# Fitting a minibinder to a Nocardia toxin

We began at a tryptophan, sharing a helix with hydrophobic side chains and several arginines. It belonged to our target, a death-on-curing family toxin from a Nocardia type II toxin-antitoxin system. Every structure and outcome here was computed, with nothing measured at the bench.

The target: MTEYLTVGDLLKVNAAVLGAEWPAIRDAGLVAAAAARPAATVFGEDAYPDLAGKVAAMMHSLVRSHPFLDGNKRTGWVAARLLARLNDHTIALTENEAFDLVVELAAVDTEVPALAKRLKVEPIT

The starting binder: ELFAGLSSSELVEARKDIANEPDKETLKEKIKKFIEKFPGDNKKAIKEFLISFHESKNLLEIL

Backbone model:
């Protein structure tokens, strides 16, 4: 069964990446939408049936919809790694590949399926 | 909630100590000692968060 992040989890990730006591919330509804996206269904079926798609969908929302005043890229990356690790997977990218991917996603809308492939979400062990 | 029972200040201090630890075995021990302070079923989640943050430490400085 897939483990998911809550709104509260995303808030604490944002505070942590900022090194701040409090998250820098811009739009709480957009934080909630990002948290809900991995488990979304369409006609009773998972919109993102595999973990790579689930991770990509949440990261896409965090980076592209700007739910926070600051740290949307950093929050998106750490939350993506955390969602993968909670489900016994890793994001098998180098730091340079991760930097390029996140910066590109922030600048140019990358579709979730393409993002999922680029993230290289792979089982641990 | 993954971080139930953990204040934001505690998390910020833990991440500073853990993010800067270069030795993997010492890192594992620091995480183990930190999560032992918290009773309950969220220890895995706290552990995975701290590891995820540590793995991203250099990237977070340039993003």
């Amino acid at each position: 069964m897939t483990e998911y992040l809550t709104v509260g989890d995303l808030l604490k990730v944002n505070a942590a990446v900022l090194g701040a006591e409090w998250p820098a919330i811009r739009d709480a509804g957009l934080v909630a939408a990002a948290a809900a996206r991995p488990a979304a269904t369409v006609f009773g079926e998972d919109a993102y049936p595999d973990l790579a798609g689930k991770v990509a969908a949440m990261m896409h929302s965090l980076v592209r919809s700007h739910p926070f005043l600051d740290g949307n890229k950093r929050t998106g990356w750490v939350a993506a790694r955390l969602l993968a690790r909670l489900n016994d997977h890793t994001i098998a990218l180098t730091e340079n590949e991760a930097f390029d991917l996140v910066v590109e996603l922030a600048a140019v809308d990358t579709e979730v399926p393409a993002l999922a492939k680029r993230l290289k979400v792979e089982p641990i062990t | 909630e993954l971080f139930a029972g953990l204040s934001s200040s505690e998390l910020v201090e833990a991440r500073k100590d853990i993010a800067n630890e270069p030795d993997k075995e010492t890192l594992k021990e620091k995480i183990k000692k930190f999560i032992e302070k918290f009773p309950g079923d969220n220890k895995k989640a706290i552990k995975e968060f701290l590891i995820s943050f540590h793995e991203s430490k250099n990237l977070l400085e340039i993003l």

I'll reserve names like W77, that tryptophan, for the target, and give binder residues by position. Each variant was built on the reference, the best design so far, and only an improvement replaced it.

## I to Y at position 51, S to N at 52, N to S at 58

In the binder's third helix, position 51 rested on R85, 52 skimmed V78, R81, L82 and R85, and 58 hydrogen-bonded to E95. If these swaps were made, predicted binding was poorer. Position 52 gained a hydrogen bond to R81, but 51 and 58 largely let go, which perhaps outweighed it.

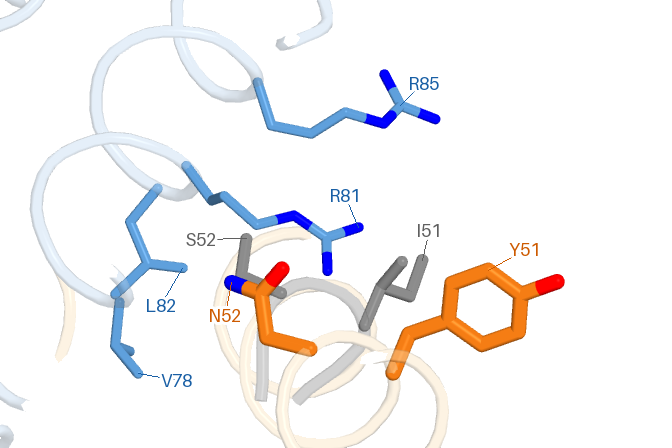
S to N at position 52 and I to Y at 51 near V78, R81, L82 and R85, with old side chains gray, new ones orange and target residues blue. Only one of the repeated predictions is pictured each time, with dashes for its possible hydrogen bonds; the text goes by what most predictions agree on, which may be fewer bonds.

## S to I at position 52, I to R at 62

Serine hardly reached its neighbors, while position 62, further along the helix, leaned on F99. Predicted affinity for this pair improved, making it the reference. The new isoleucine nestled against V78, R81 and L82. The arginine kept F99, adding a salt bridge to E95 and a hydrogen bond to N96. Hydrophobic burial, charge pairing or both could have helped.

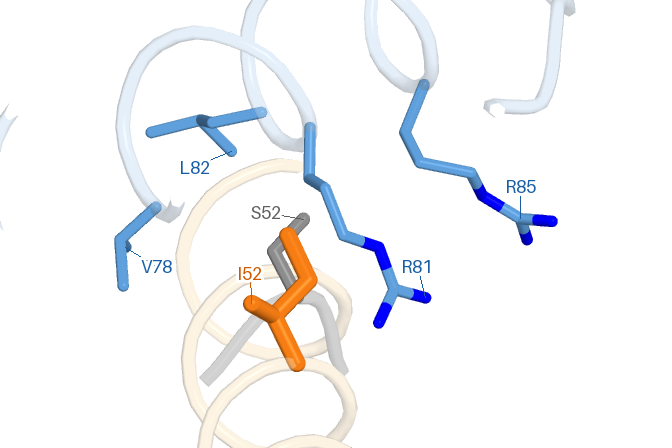
S to I at position 52, beside V78, R81, L82 and R85.

## S to K at position 9

This first-helix serine grazed E21. With lysine, the binder was expected to bind about as tightly. The longer chain lay against E21 without a salt bridge, apparently adding little.

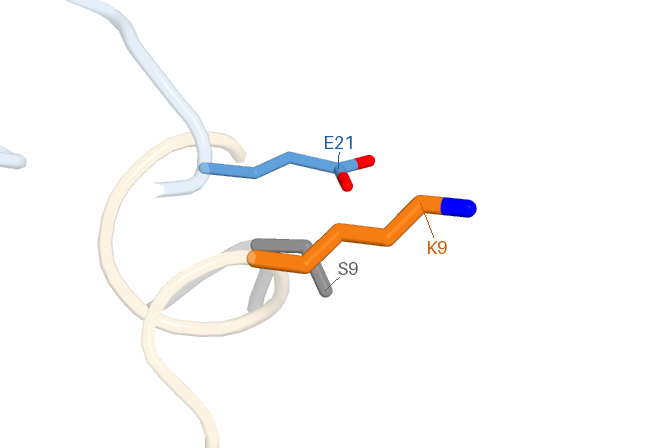
S to K at position 9, beside E21.

## F to D at position 53

This third-helix ring touched A16, V17 and V78. If aspartate replaced it, modelled binding was comparable. Aspartate made no lasting contact, suggesting that the ring had offered little net benefit.

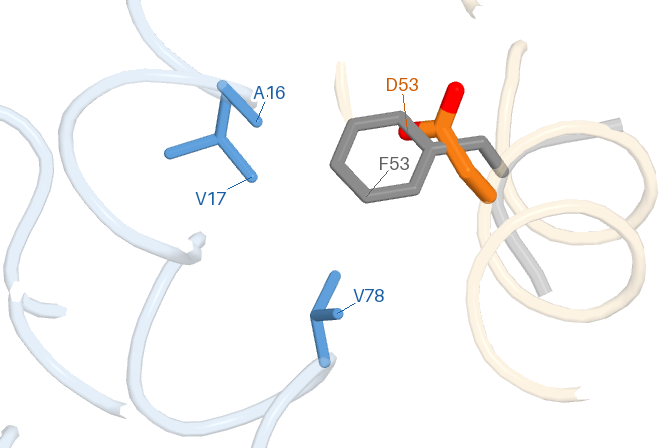
F to D at position 53, near A16, V17 and V78.

## F to Y at position 3, L to M at 59

Position 3, in the opening loop, touched D9, K12 and L82; 59, in the third helix, touched W77, A98 and F99. Computed affinity for these swaps was compromised. Tyrosine kept the same partners and methionine added E95 and V102, but position 56 lost its hydrogen bond to W77 and 62 its bridge to E95. The extra packing may have displaced useful polar contacts.

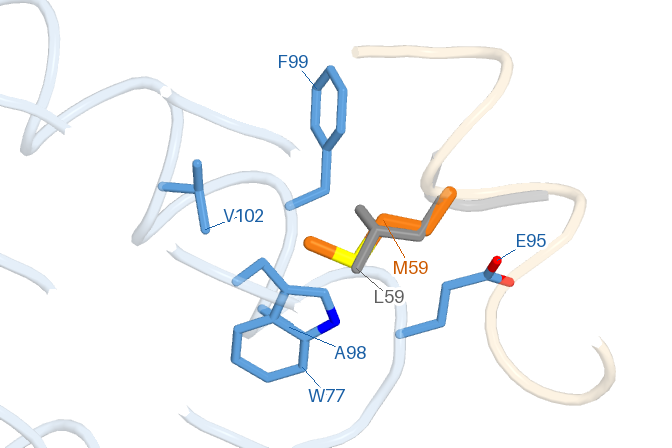
L to M at position 59, among W77, E95, A98, F99 and V102.

## I to Y at position 52, N to R at 58

Isoleucine sat against V78, R81 and L82, while asparagine now only brushed E95. With both swaps, the binder was expected to bind far less tightly. Arginine bridged to E95, but tyrosine left V78 and L82 for W77, probably too bulky for isoleucine's place.

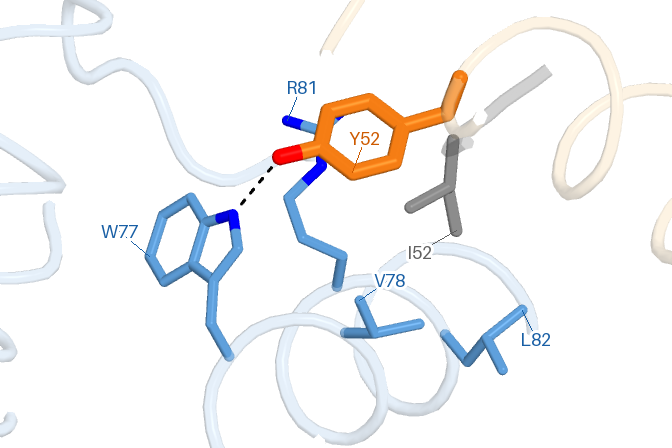
I to Y at position 52, beside W77, V78, R81 and L82.

## A to L at position 45

This third-helix alanine scarcely reached L82 and L86. If leucine went in, binding was predicted to be poorer. It contacted both, but position 2 lost L5, 3 lost L82, and 62 lost its E95 bridge. The added bulk may have crowded the binder's own loop.

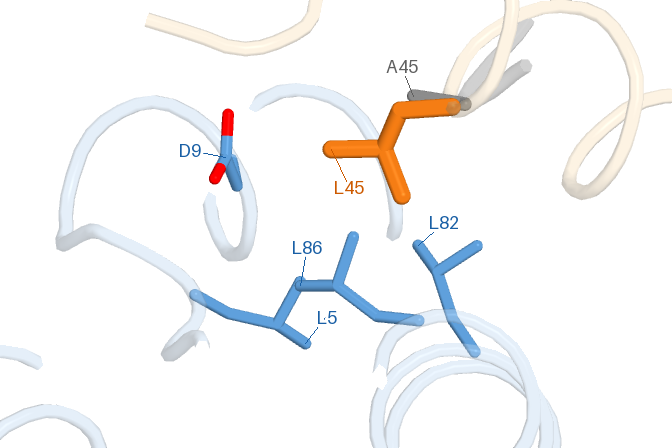
A to L at position 45, near L5, D9, L82 and L86.

## E to D at position 55, R to I at 62

These third-helix residues formed salt bridges with R81 and E95, respectively. Predicted affinity for the pair fell. Both bridges vanished, along with the hydrogen bond to N96, although contact with F99 survived. Losing either charge pair could have mattered.

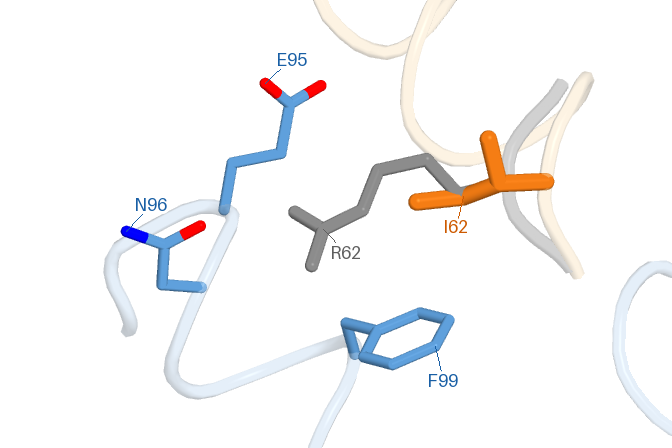
R to I at position 62, beside E95, N96 and F99.

## L to F at position 2, L to I at 6, F to E at 49

In the loop, position 2 touched L5, D9 and L86, and 6 made a backbone hydrogen bond to K12. In the third helix, 49 covered V13, A16 and V78. With these swaps, the binder was expected to bind roughly as tightly. Position 2 added E3, 6 kept its bond, and 49 lost most contact. Gains and losses may have cancelled.

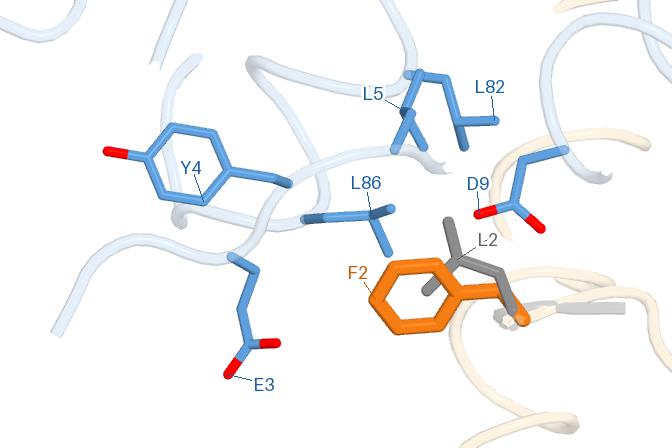
L to F at position 2, near E3, L5, D9 and L86.

## F to L at position 53

The reference's ring still met A16, V17 and V78. If leucine took its place, modelled binding was better, and this became the reference. Leucine retained only V78, so the contacts did not explain the gain.

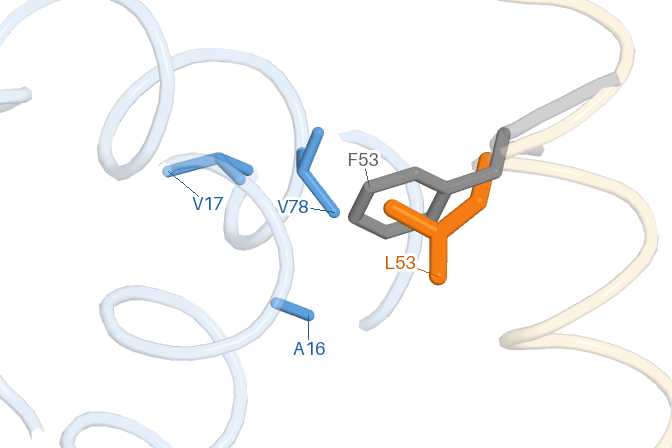
F to L at position 53, near A16, V17 and V78.

## E to D at position 1, L to G at 6, I to Y at 52

The terminal glutamate touched G8, close to the similarly charged D9. Position 6 bonded to K12, and 52 lay against V78, R81 and L82. Computed affinity for this variant dropped sharply. Aspartate bridged to K12 but stayed near D9, glycine lost the backbone bond, and tyrosine traded V78 for R85. A looser loop and an oversized ring were both plausible causes.

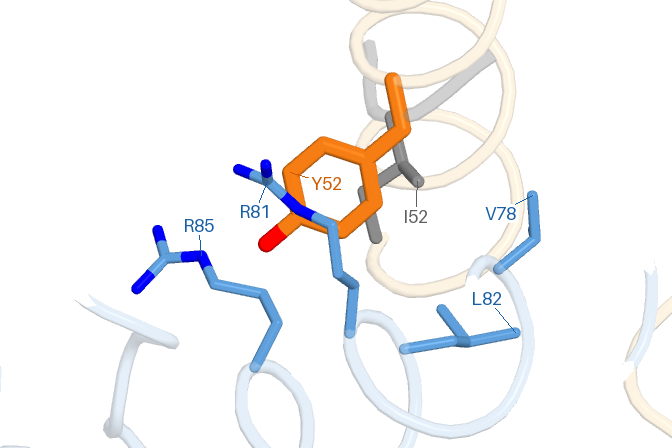
I to Y at position 52, beside V78, R81, L82 and R85.

## E to Q at position 1, E to L at 48, L to E at 63

Position 1 touched G8, 48 bridged from the third helix to R85, and the tail leucine met K73, R74, F99 and V102. With these swaps, the binder was expected to bind much less tightly. Glutamine kept G8, while 48 touched R85 without the bridge. The tail paired with K73 but abandoned F99 and V102, possibly a costly loss of hydrophobic contact.

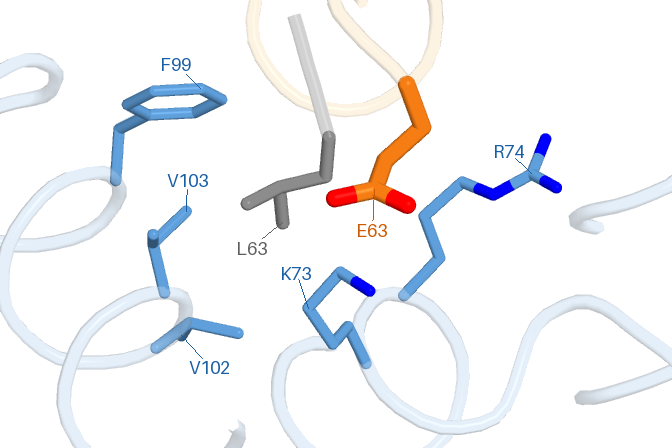
L to E at position 63, among K73, R74, F99 and V102.

## S to D at position 56

This third-helix serine hydrogen-bonded to W77 and R81. If it became aspartate, predicted binding was comparable. Aspartate kept the W77 bond and bridged to R81, but the cost of stripping water from its charge may have offset that.

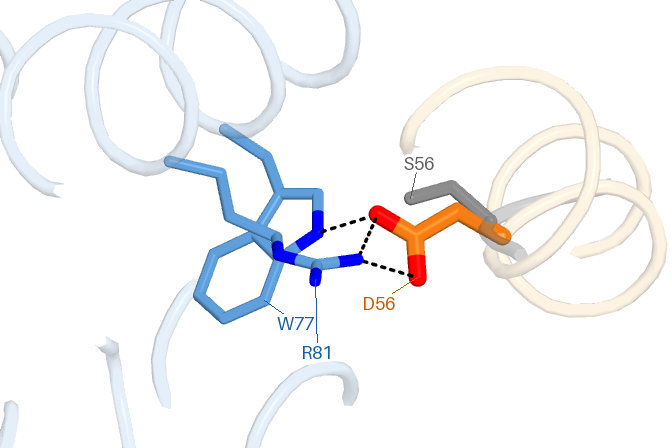
S to D at position 56, beside W77 and R81.

## E to S at position 1, V to T at 12, I to M at 18

Glutamate still sat on G8, near D9. In the first helix, position 12 touched G19 and A20, while 18 had no regular partner. Predicted affinity for this trio improved, and it became the reference. Serine hydrogen-bonded to D9, whereas neither 12 nor 18 held the target. Replacing repulsion with a hydrogen bond seemed a reasonable explanation, though that swap was never tried alone.

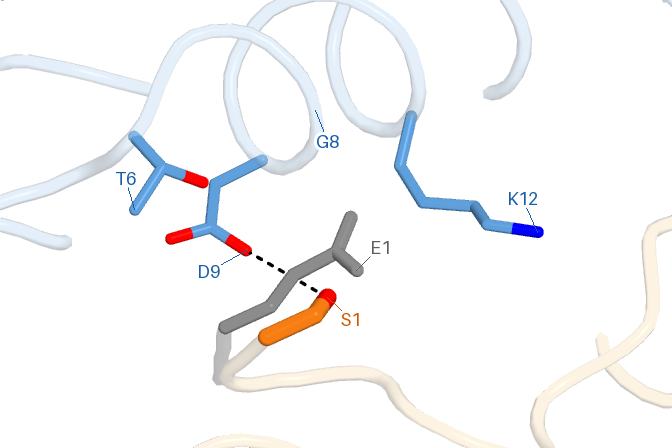
E to S at position 1, near T6, G8, D9 and K12.

## I to D at position 52, R to F at 62

Isoleucine now touched V78, R81, L82 and R85; arginine engaged E95, N96 and F99. With both replaced, the binder was expected to bind far more weakly. Aspartate bridged to R81 and R85 but lost V78 and L82, and phenylalanine kept only F99. The new bridges apparently could not repay those combined losses.

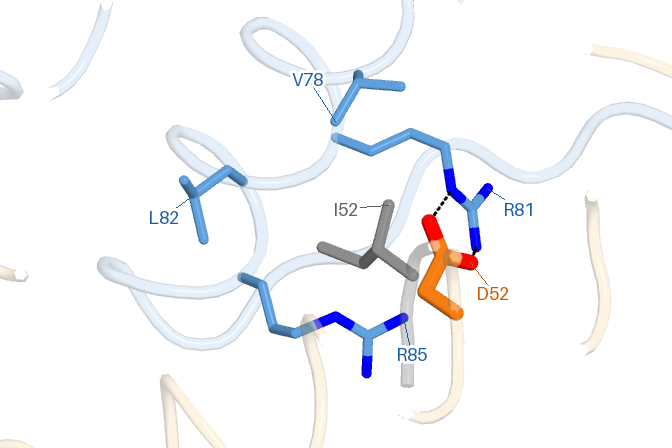
I to D at position 52, beside V78, R81, L82 and R85.

## S to D at position 56, revisited

In the updated reference, serine still bonded to W77 and R81. If aspartate went in, computed binding stayed about the same. The R81 bridge formed again, seemingly worth no more than serine's hydrogen bond.

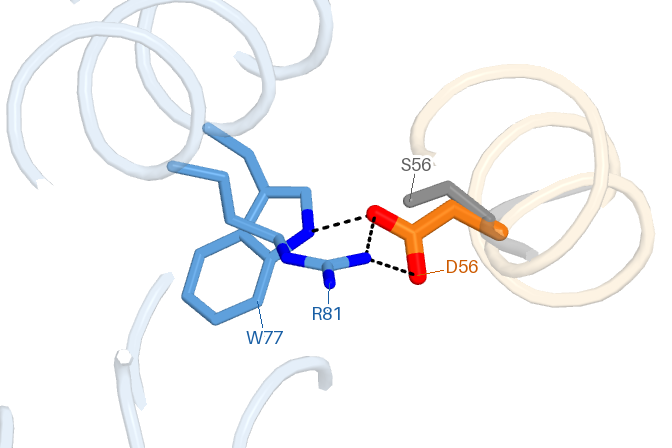
S to D at position 56, with W77 and R81.

## The swaps carried forward

The best design carried E to S at position 1, V to T at 12, I to M at 18, S to I at 52, F to L at 53 and I to R at 62. It was predicted to bind far better than the start, with a confidently modelled interface.

Its sequence: SLFAGLSSSELTEARKDMANEPDKETLKEKIKKFIEKFPGDNKKAIKEFLIILHESKNLLERL

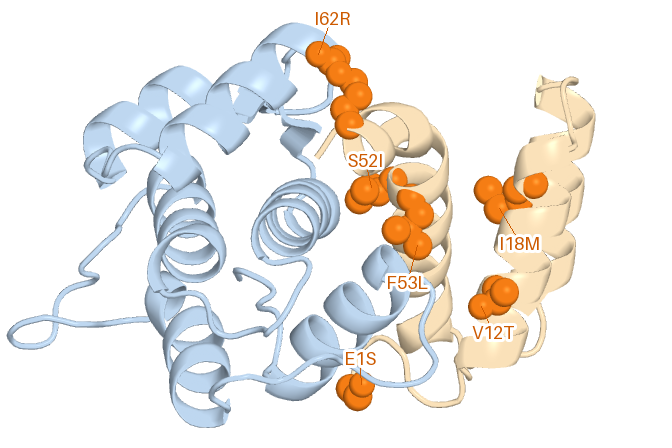
The whole final complex, with the target pale blue, the binder pale orange and changed side chains as orange spheres.

So what did this target want? The predictions favored a hydrophobic face along the third helix and tail: isoleucine at position 52 against V78 and L82, leucines at 53 and 60 on V78, and leucines at 59 and 63 around F99. They favored polar partners alongside it: glutamates at 48 and 55 for R85 and R81, serine or aspartate at 56 for W77, and arginine at 62 for E95 and N96. The preferred loop kept backbone bonds to D9 and K12, with a small, neutral hydrogen-bonding residue at position 1.

The predictions argued against enlarging position 45 to leucine. Less directly, since those swaps came in groups, they also disfavored tyrosine or aspartate at 52, an acidic residue at 63, and giving up arginine at 62.